# Design review: a helical minibinder against an ArsR family regulator

The starting design is a 75-residue minibinder that lays two helices against an ArsR family transcriptional regulator from Thermoprotei.

Target sequence: MVLKISKSNILKIILDELEEAGGAMRDKDLFEILRRDIPDLSMKEFIRYLLILEFNGCIDVSTIGENLRAVNLIKKCQEKEESSSEEES

Starting binder sequence: NNEEDLSKEEIKEKIKELKRMMKKIPEHRKWFEKQVKKEKKAGLPPDEYDEEIRLEFKEMYKMAKDRIKRLEKLL

The two are predicted to dock like this:
């Protein structure tokens, strides 16, 4: 049986990896780490997840080269463990 | 809603952040379309989920734009 990882779990994994890396990672390095646990994750899905996190104020994504972006963790997302719940808003 | 309890300075800061996101969303779309183009050049068939992702980008852009309009009325 293939282990399925939900969308909310993938977003959580991304945030955890950024925290473990000291708050910043290159997008390619982050993508490769995620692929270890999610072998069928596409770059397109990864881009989508990065936008979702940035829109929610959890990360900042900046271009640092022609084919390279940096992903930076924003501390206000780290304050709340239940940031995905609509019940609180 | 909760935005009505904000000070004018807080409202201005939220608008500034939403305008930044309206700039960021097209940047994310550009990177997404680069991957679609790469796949096409590699001979891969169109991905059935591509349109869902495009709609999501459009929806997030519209949400940011509509939120800005709402906040501007509070100034």
């Amino acid at each position: 049986m293939v282990l399925k990882i939900s969308k909310s779990n993938i977003l959580k994994i991304i945030l955890d990896e950024l925290e473990e890396a000291g708050g910043a990672m290159r997008d390619k390095d982050l993508f490769e780490i995620l692929r270890r646990d999610i072998p069928d994750l596409s770059m397109k899905e990864f881009i989508r997840y990065l936008l979702i996190l940035e829109f929610n104020g959890c990360i900042d994504v900046s271009t640092i080269g022609e084919n390279l972006r940096a992903v930076n963790l924003i501390k206000k997302c780290q304050e709340k463990e239940e940031s995905s719940s609509e019940e609180e808003s | 809603n909760n935005e009505e309890d904000l000070s004018k300075e807080e409202i201005k800061e939220k608008i500034k952040e939403l305008k930044r996101m309206m700039k960021k969303i097209p940047e994310h779309r550009k990177w997404f379309e680069k991957q679609v183009k790469k796949e096409k050049k590699a001979g891969l068939p169109p991905d059935e989920y591509d349109e869902e992702i495009r709609l999501e980008f459009k929806e997030m852009y519209k949400m940011a734009k509509d939120r800005i309009k709402r906040l501007e009325k509070l100034l």

Binder M21, I25, F57, M60, M63 and A64 cover a hydrophobic patch around target L51 and F55. On one side, binder R20 and K24 pair with the target's acidic E54 and D60. On the other, binder E39, D47 and D50 surround target K44, while binder E56 pairs with target R48.

Every structure and effect here comes from comparing computed models, not from measurement. Each trial alters the baseline, meaning the best binder so far.

## Trial 1: F32L

F32L lowers predicted binding relative to the baseline. In helix 1, phenylalanine rests against target K44. Leucine keeps that contact and adds target I47, so the contacts alone do not explain the loss; the flat ring may fit better along the lysine.

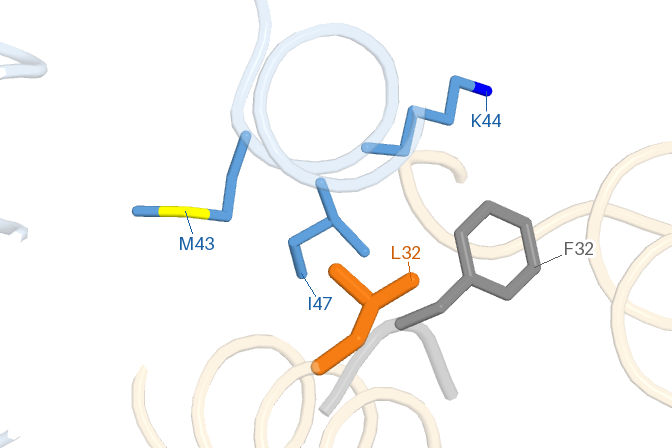
F32L beside target M43, K44 and I47, with the old side chain gray, the new one orange and target residues blue. The close-ups each come from a single predicted structure, whose polar contacts are dashed; the text counts only contacts that most of the models share.

## Trial 2: L18H/W31L

The L18H/W31L variant's predicted affinity is about level, and the baseline stays. Both sites are in helix 1. Position 18 has no steady target contact either way. At 31, leucine retains target R69 but gives up N67 and L68, suggesting that tryptophan's wider reach is dispensable here.

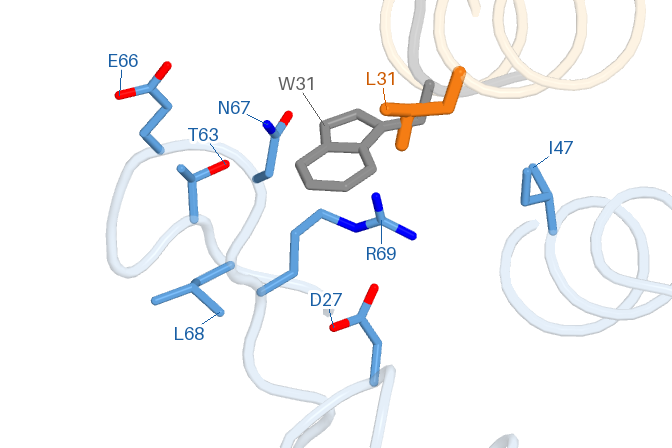
W31L with target N67, L68 and R69.

## Trial 3: Q35M/E39A

Against the baseline, Q35M/E39A likely loses heavily on binding. In helix 1, Q35 originally touches target M43 and K44, and E39 forms a salt bridge to that lysine. The variant cannot be placed reliably. Removing the negative charge may matter, but neither substitution is isolated.

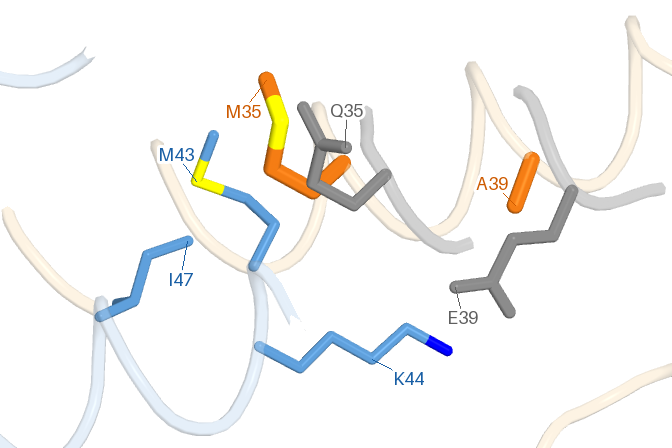
Q35M/E39A near target M43, K44 and I47.

## Trial 4: A64Y

A64Y makes the modelled interaction much weaker than the baseline's. Both side chains meet target F55 from helix 2, but with tyrosine, contacts change as far away as binder H28 and W31. The large ring plausibly crowds a spot where a methyl group allows a close approach.

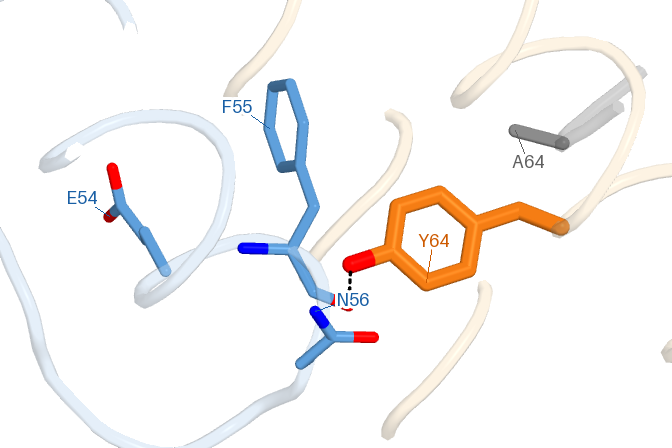
A64Y beside target E54, F55 and N56.

## Trial 5: K34I

The K34I variant's predicted grip is about as tight as before, so the baseline stands. Lysine in helix 1 hydrogen-bonds to the backbone of target E66, whereas isoleucine finds no lasting partner. That bond appears to contribute little.

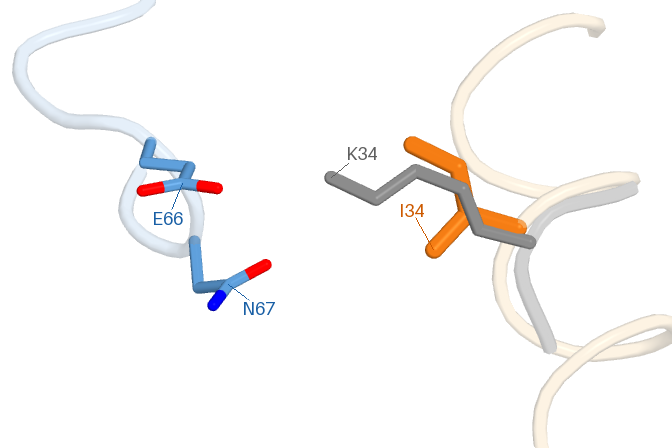
K34I near target E66 and N67.

## Trial 6: F32K/F57Y

For F32K/F57Y, computed affinity shows a large decline from the baseline. F32 in helix 1 originally contacts target K44, and F57 in helix 2 contacts target L51. The variant has no trustworthy docked arrangement. Placing lysine beside lysine or burying a hydroxyl could each be costly.

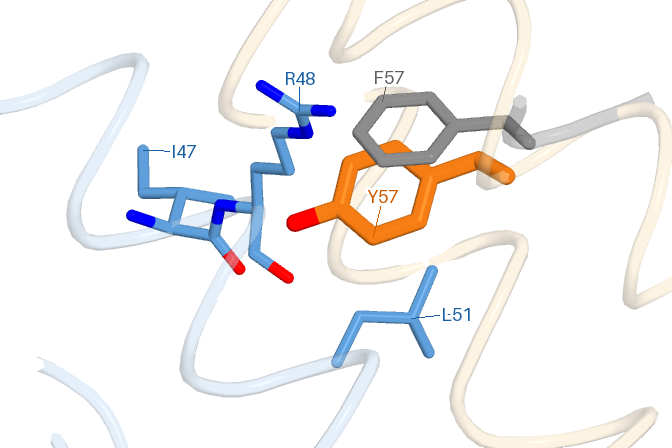
F57Y, laid onto the earlier design's pose, with target I47, R48 and L51.

## Trial 7: H28Q/Q35V

H28Q/Q35V brings predicted binding down from the baseline. In helix 1, H28 nestles among target L50, L51 and V61 and hydrogen-bonds to target E54. Glutamine bonds to target E54 and R69 but keeps only L51 of those hydrophobic partners. Valine at 35 still touches target M43 and K44. Losing the ring may be the cost, though the effects are not separated.

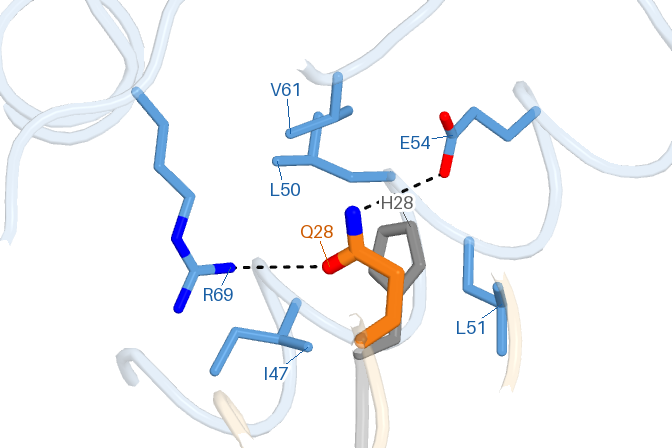
H28Q among target L50, L51, E54, V61 and R69.

## Trial 8: M21V/K24E

The M21V/K24E variant's expected affinity falls sharply. In helix 1, M21 originally lies against target E54 and F55, while K24 pairs with target E54 and D60 and bonds to the V61 backbone. The variant's placement is uncertain. Charge repulsion is a plausible cause, and valine's shorter reach may add to it.

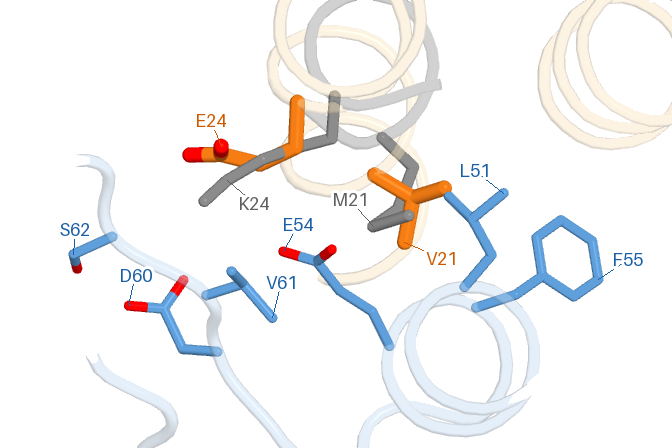
M21V/K24E with target E54, F55, D60 and V61.

## Trial 9: F57W

F57W is predicted to lose to the baseline by a wide margin. Tryptophan in helix 2 still meets target L51, but binder I25 leaves target F55 and binder H28 leaves target L50. The larger ring seems to disturb how the neighboring helix sits.

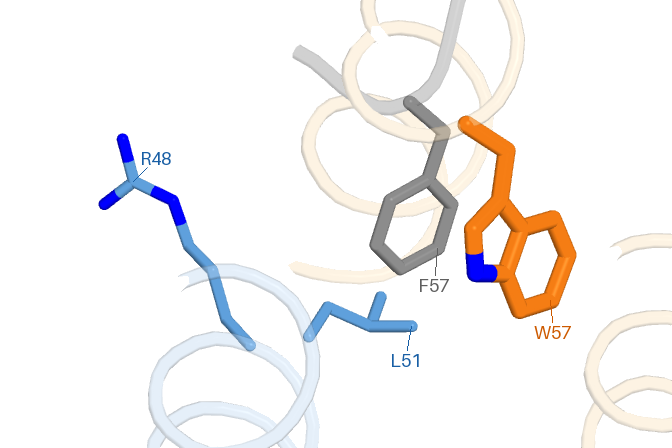
F57W beside target R48 and L51.

## Trial 10: R20E/Q35K

R20E/Q35K makes the computed interaction far weaker than the baseline's. In helix 1, position 20 loses its salt bridges to target E54 and D60, and position 35 trades target M43 and K44 for I47. Each substitution brings like charges together, so either could be responsible.

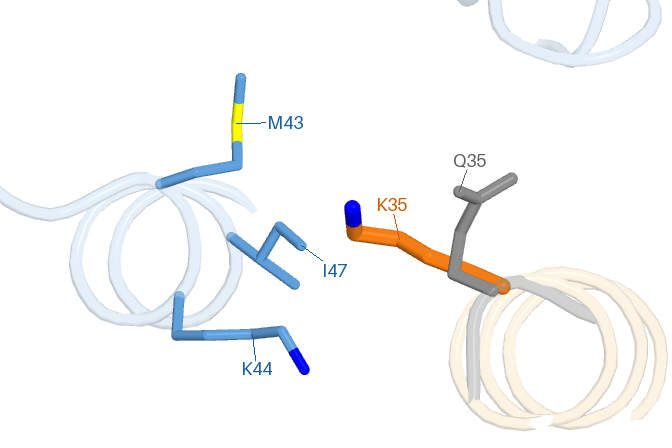
Q35K near target M43, K44 and I47, with the old binder laid onto the new pose.

## Trial 11: E56Y

The E56Y variant's modelled grip is looser than before. Glutamate in helix 2 forms a salt bridge with target R48; tyrosine instead lies against target L51 and F55. The added hydrophobic contact apparently does not repay the lost charge pair.

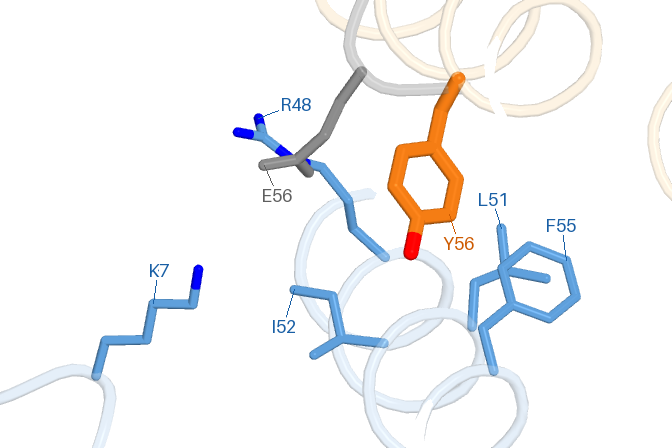
E56Y with target R48, L51, I52 and F55.

## Trial 12: E39W

For E39W, the affinity prediction is a decline from the baseline. Tryptophan in helix 1 touches target K44 and I47 but cannot replace glutamate's salt bridge to that lysine. Contacts with target F55 and L50 also thin out elsewhere. Charge seems more useful here than bulk.

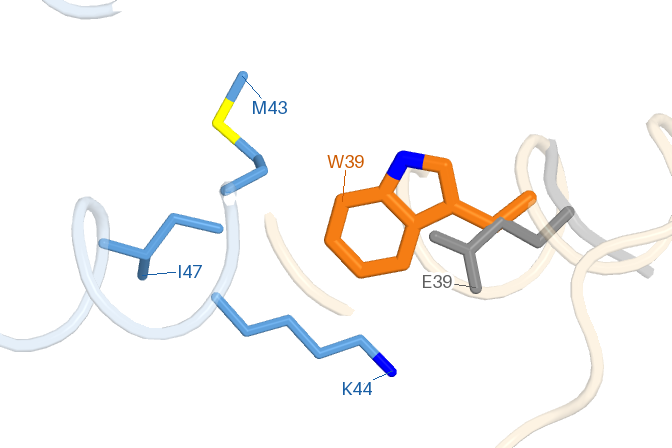
E39W near target M43, K44 and I47, with the old binder laid onto the new pose.

## Trial 13: E17H

E17H raises predicted binding and becomes the new baseline. Glutamate at this helix 1 site has no steady partner. Histidine hydrogen-bonds to the backbone of target E54 and F55, and binder L18 now reaches that phenylalanine. Replacing an acid with a hydrogen-bond donor plausibly suits this acidic edge. The bridge from binder R20 to target E54 disappears, as in several losing trials, so its loss alone is a poor explanation for them.

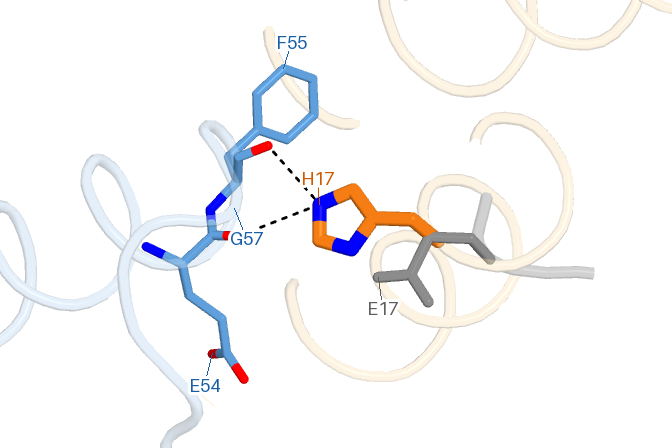
E17H beside target E54, F55 and G57.

## Trial 14: R20K/D47W

The R20K/D47W variant's predicted affinity decreases from the E17H baseline. Lysine at 20 pairs with target D60, where arginine now has no steady contact. In the binder's loop, position 47 exchanges its salt bridge to target K44 for contact with target K28 and M43. The binder shifts and its I25 leaves target L51 and F55, which may outweigh the gains.

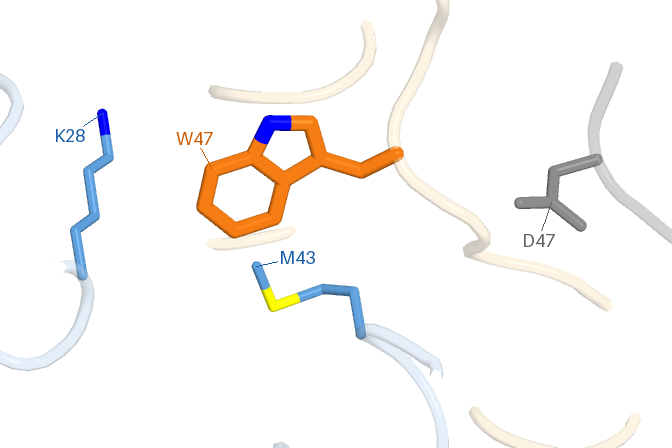
D47W near target K28 and M43, with the old binder laid onto the new pose.

## Trial 15: H28Y

Against the baseline, H28Y likely loses on binding. Tyrosine keeps target L51 and the hydrogen bond to E54 and adds I47, but gives up target L50, V61 and the bond histidine makes to R69 in this baseline. Binder W31 also changes partners, suggesting that the larger ring unsettles this part of helix 1.

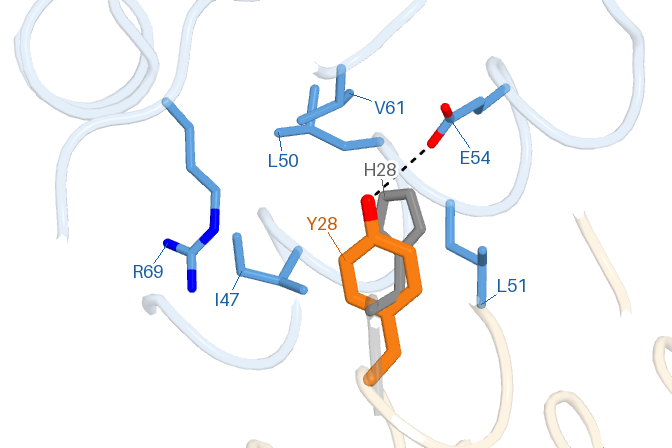
H28Y among target I47, L50, L51, E54, V61 and R69.

## Trial 16: A64V

A64V makes the predicted interaction much weaker than the baseline's. Valine still touches target F55, but binder L18 loses that residue and binder I25 loses target L51. Together with A64Y, this suggests that even modest extra bulk wedges the surfaces apart.

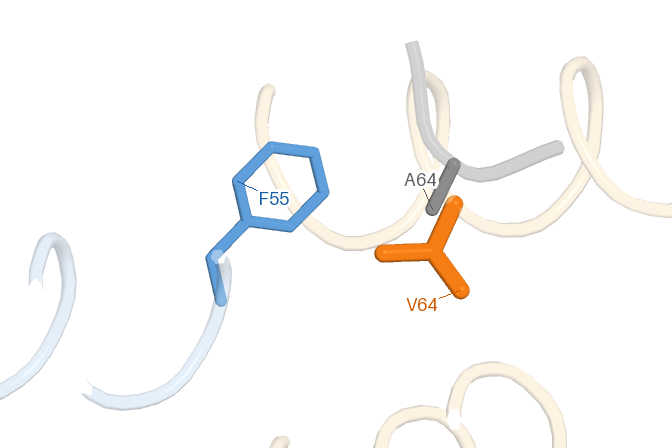
A64V beside target F55.

## Trial 17: H28Y/Q35E

The H28Y/Q35E variant's computed grip is tighter than before, and both substitutions are carried forward. Tyrosine now retains target L50, L51, V61 and the bond to E54, though not the bond to R69. Glutamate at 35 touches target M43 but no longer K44, and binder F57 gains target R48.

Since H28Y alone loses, Q35E makes the difference when tyrosine is present. No new salt bridge explains this, though longer-range attraction to target K44 is possible. Q35E is untested on its own.

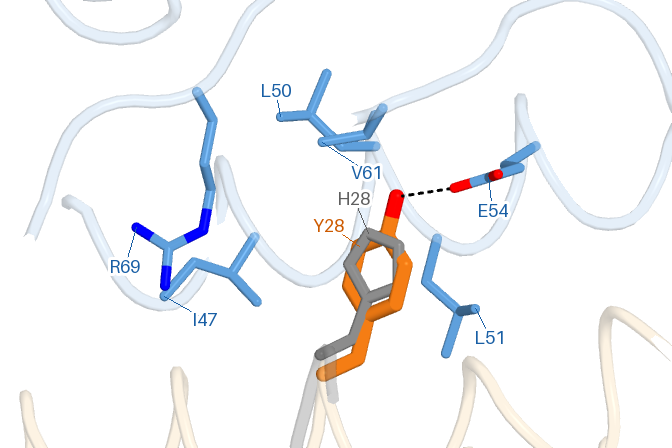
H28Y with target I47, L50, L51, E54, V61 and R69.

## The resulting design: E17H/H28Y/Q35E

The best design overall carries E17H/H28Y/Q35E. It is predicted to bind far better than the start, with a confidently modelled interface.

Final binder sequence: NNEEDLSKEEIKEKIKHLKRMMKKIPEYRKWFEKEVKKEKKAGLPPDEYDEEIRLEFKEMYKMAKDRIKRLEKLL

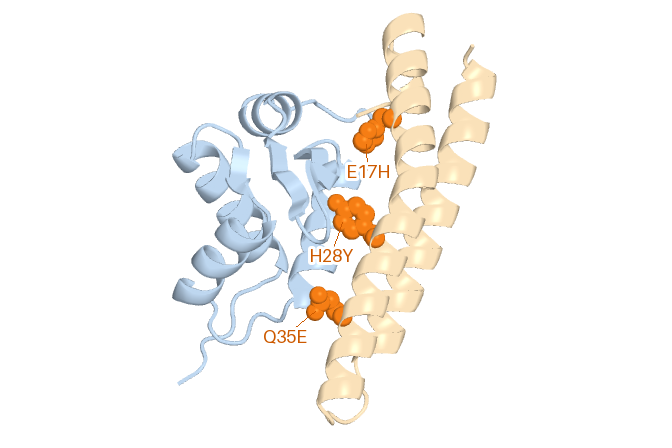
The final complex, with the target pale blue, the binder pale orange and the side chains that differ from the start as orange spheres.

## What this target wants from a binder

The predictions favor a closely fitted hydrophobic center over target L51 and F55, supplied by binder M21, I25, F57, M60, M63 and A64. Around it they favor complementary charge: acids at binder 39, 47, 50 and 56 facing target K44 and R48, and lysine at 24 facing target E54. Among these acids, single substitutions support only 39 and 56.

Histidine is preferred at binder 17, where it reaches the target backbone. Position 28 appears to suit a ring that can also hydrogen-bond, with tyrosine favored only alongside E35. Positions 18, 31 and 34 look more tolerant, at least in the starting design.

The predictions argue against enlarging A64, putting tryptophan at 57 or leucine at 32, placing like charges opposite either charged flank, and trading the salt bridges to target K44 and R48 for aromatic bulk.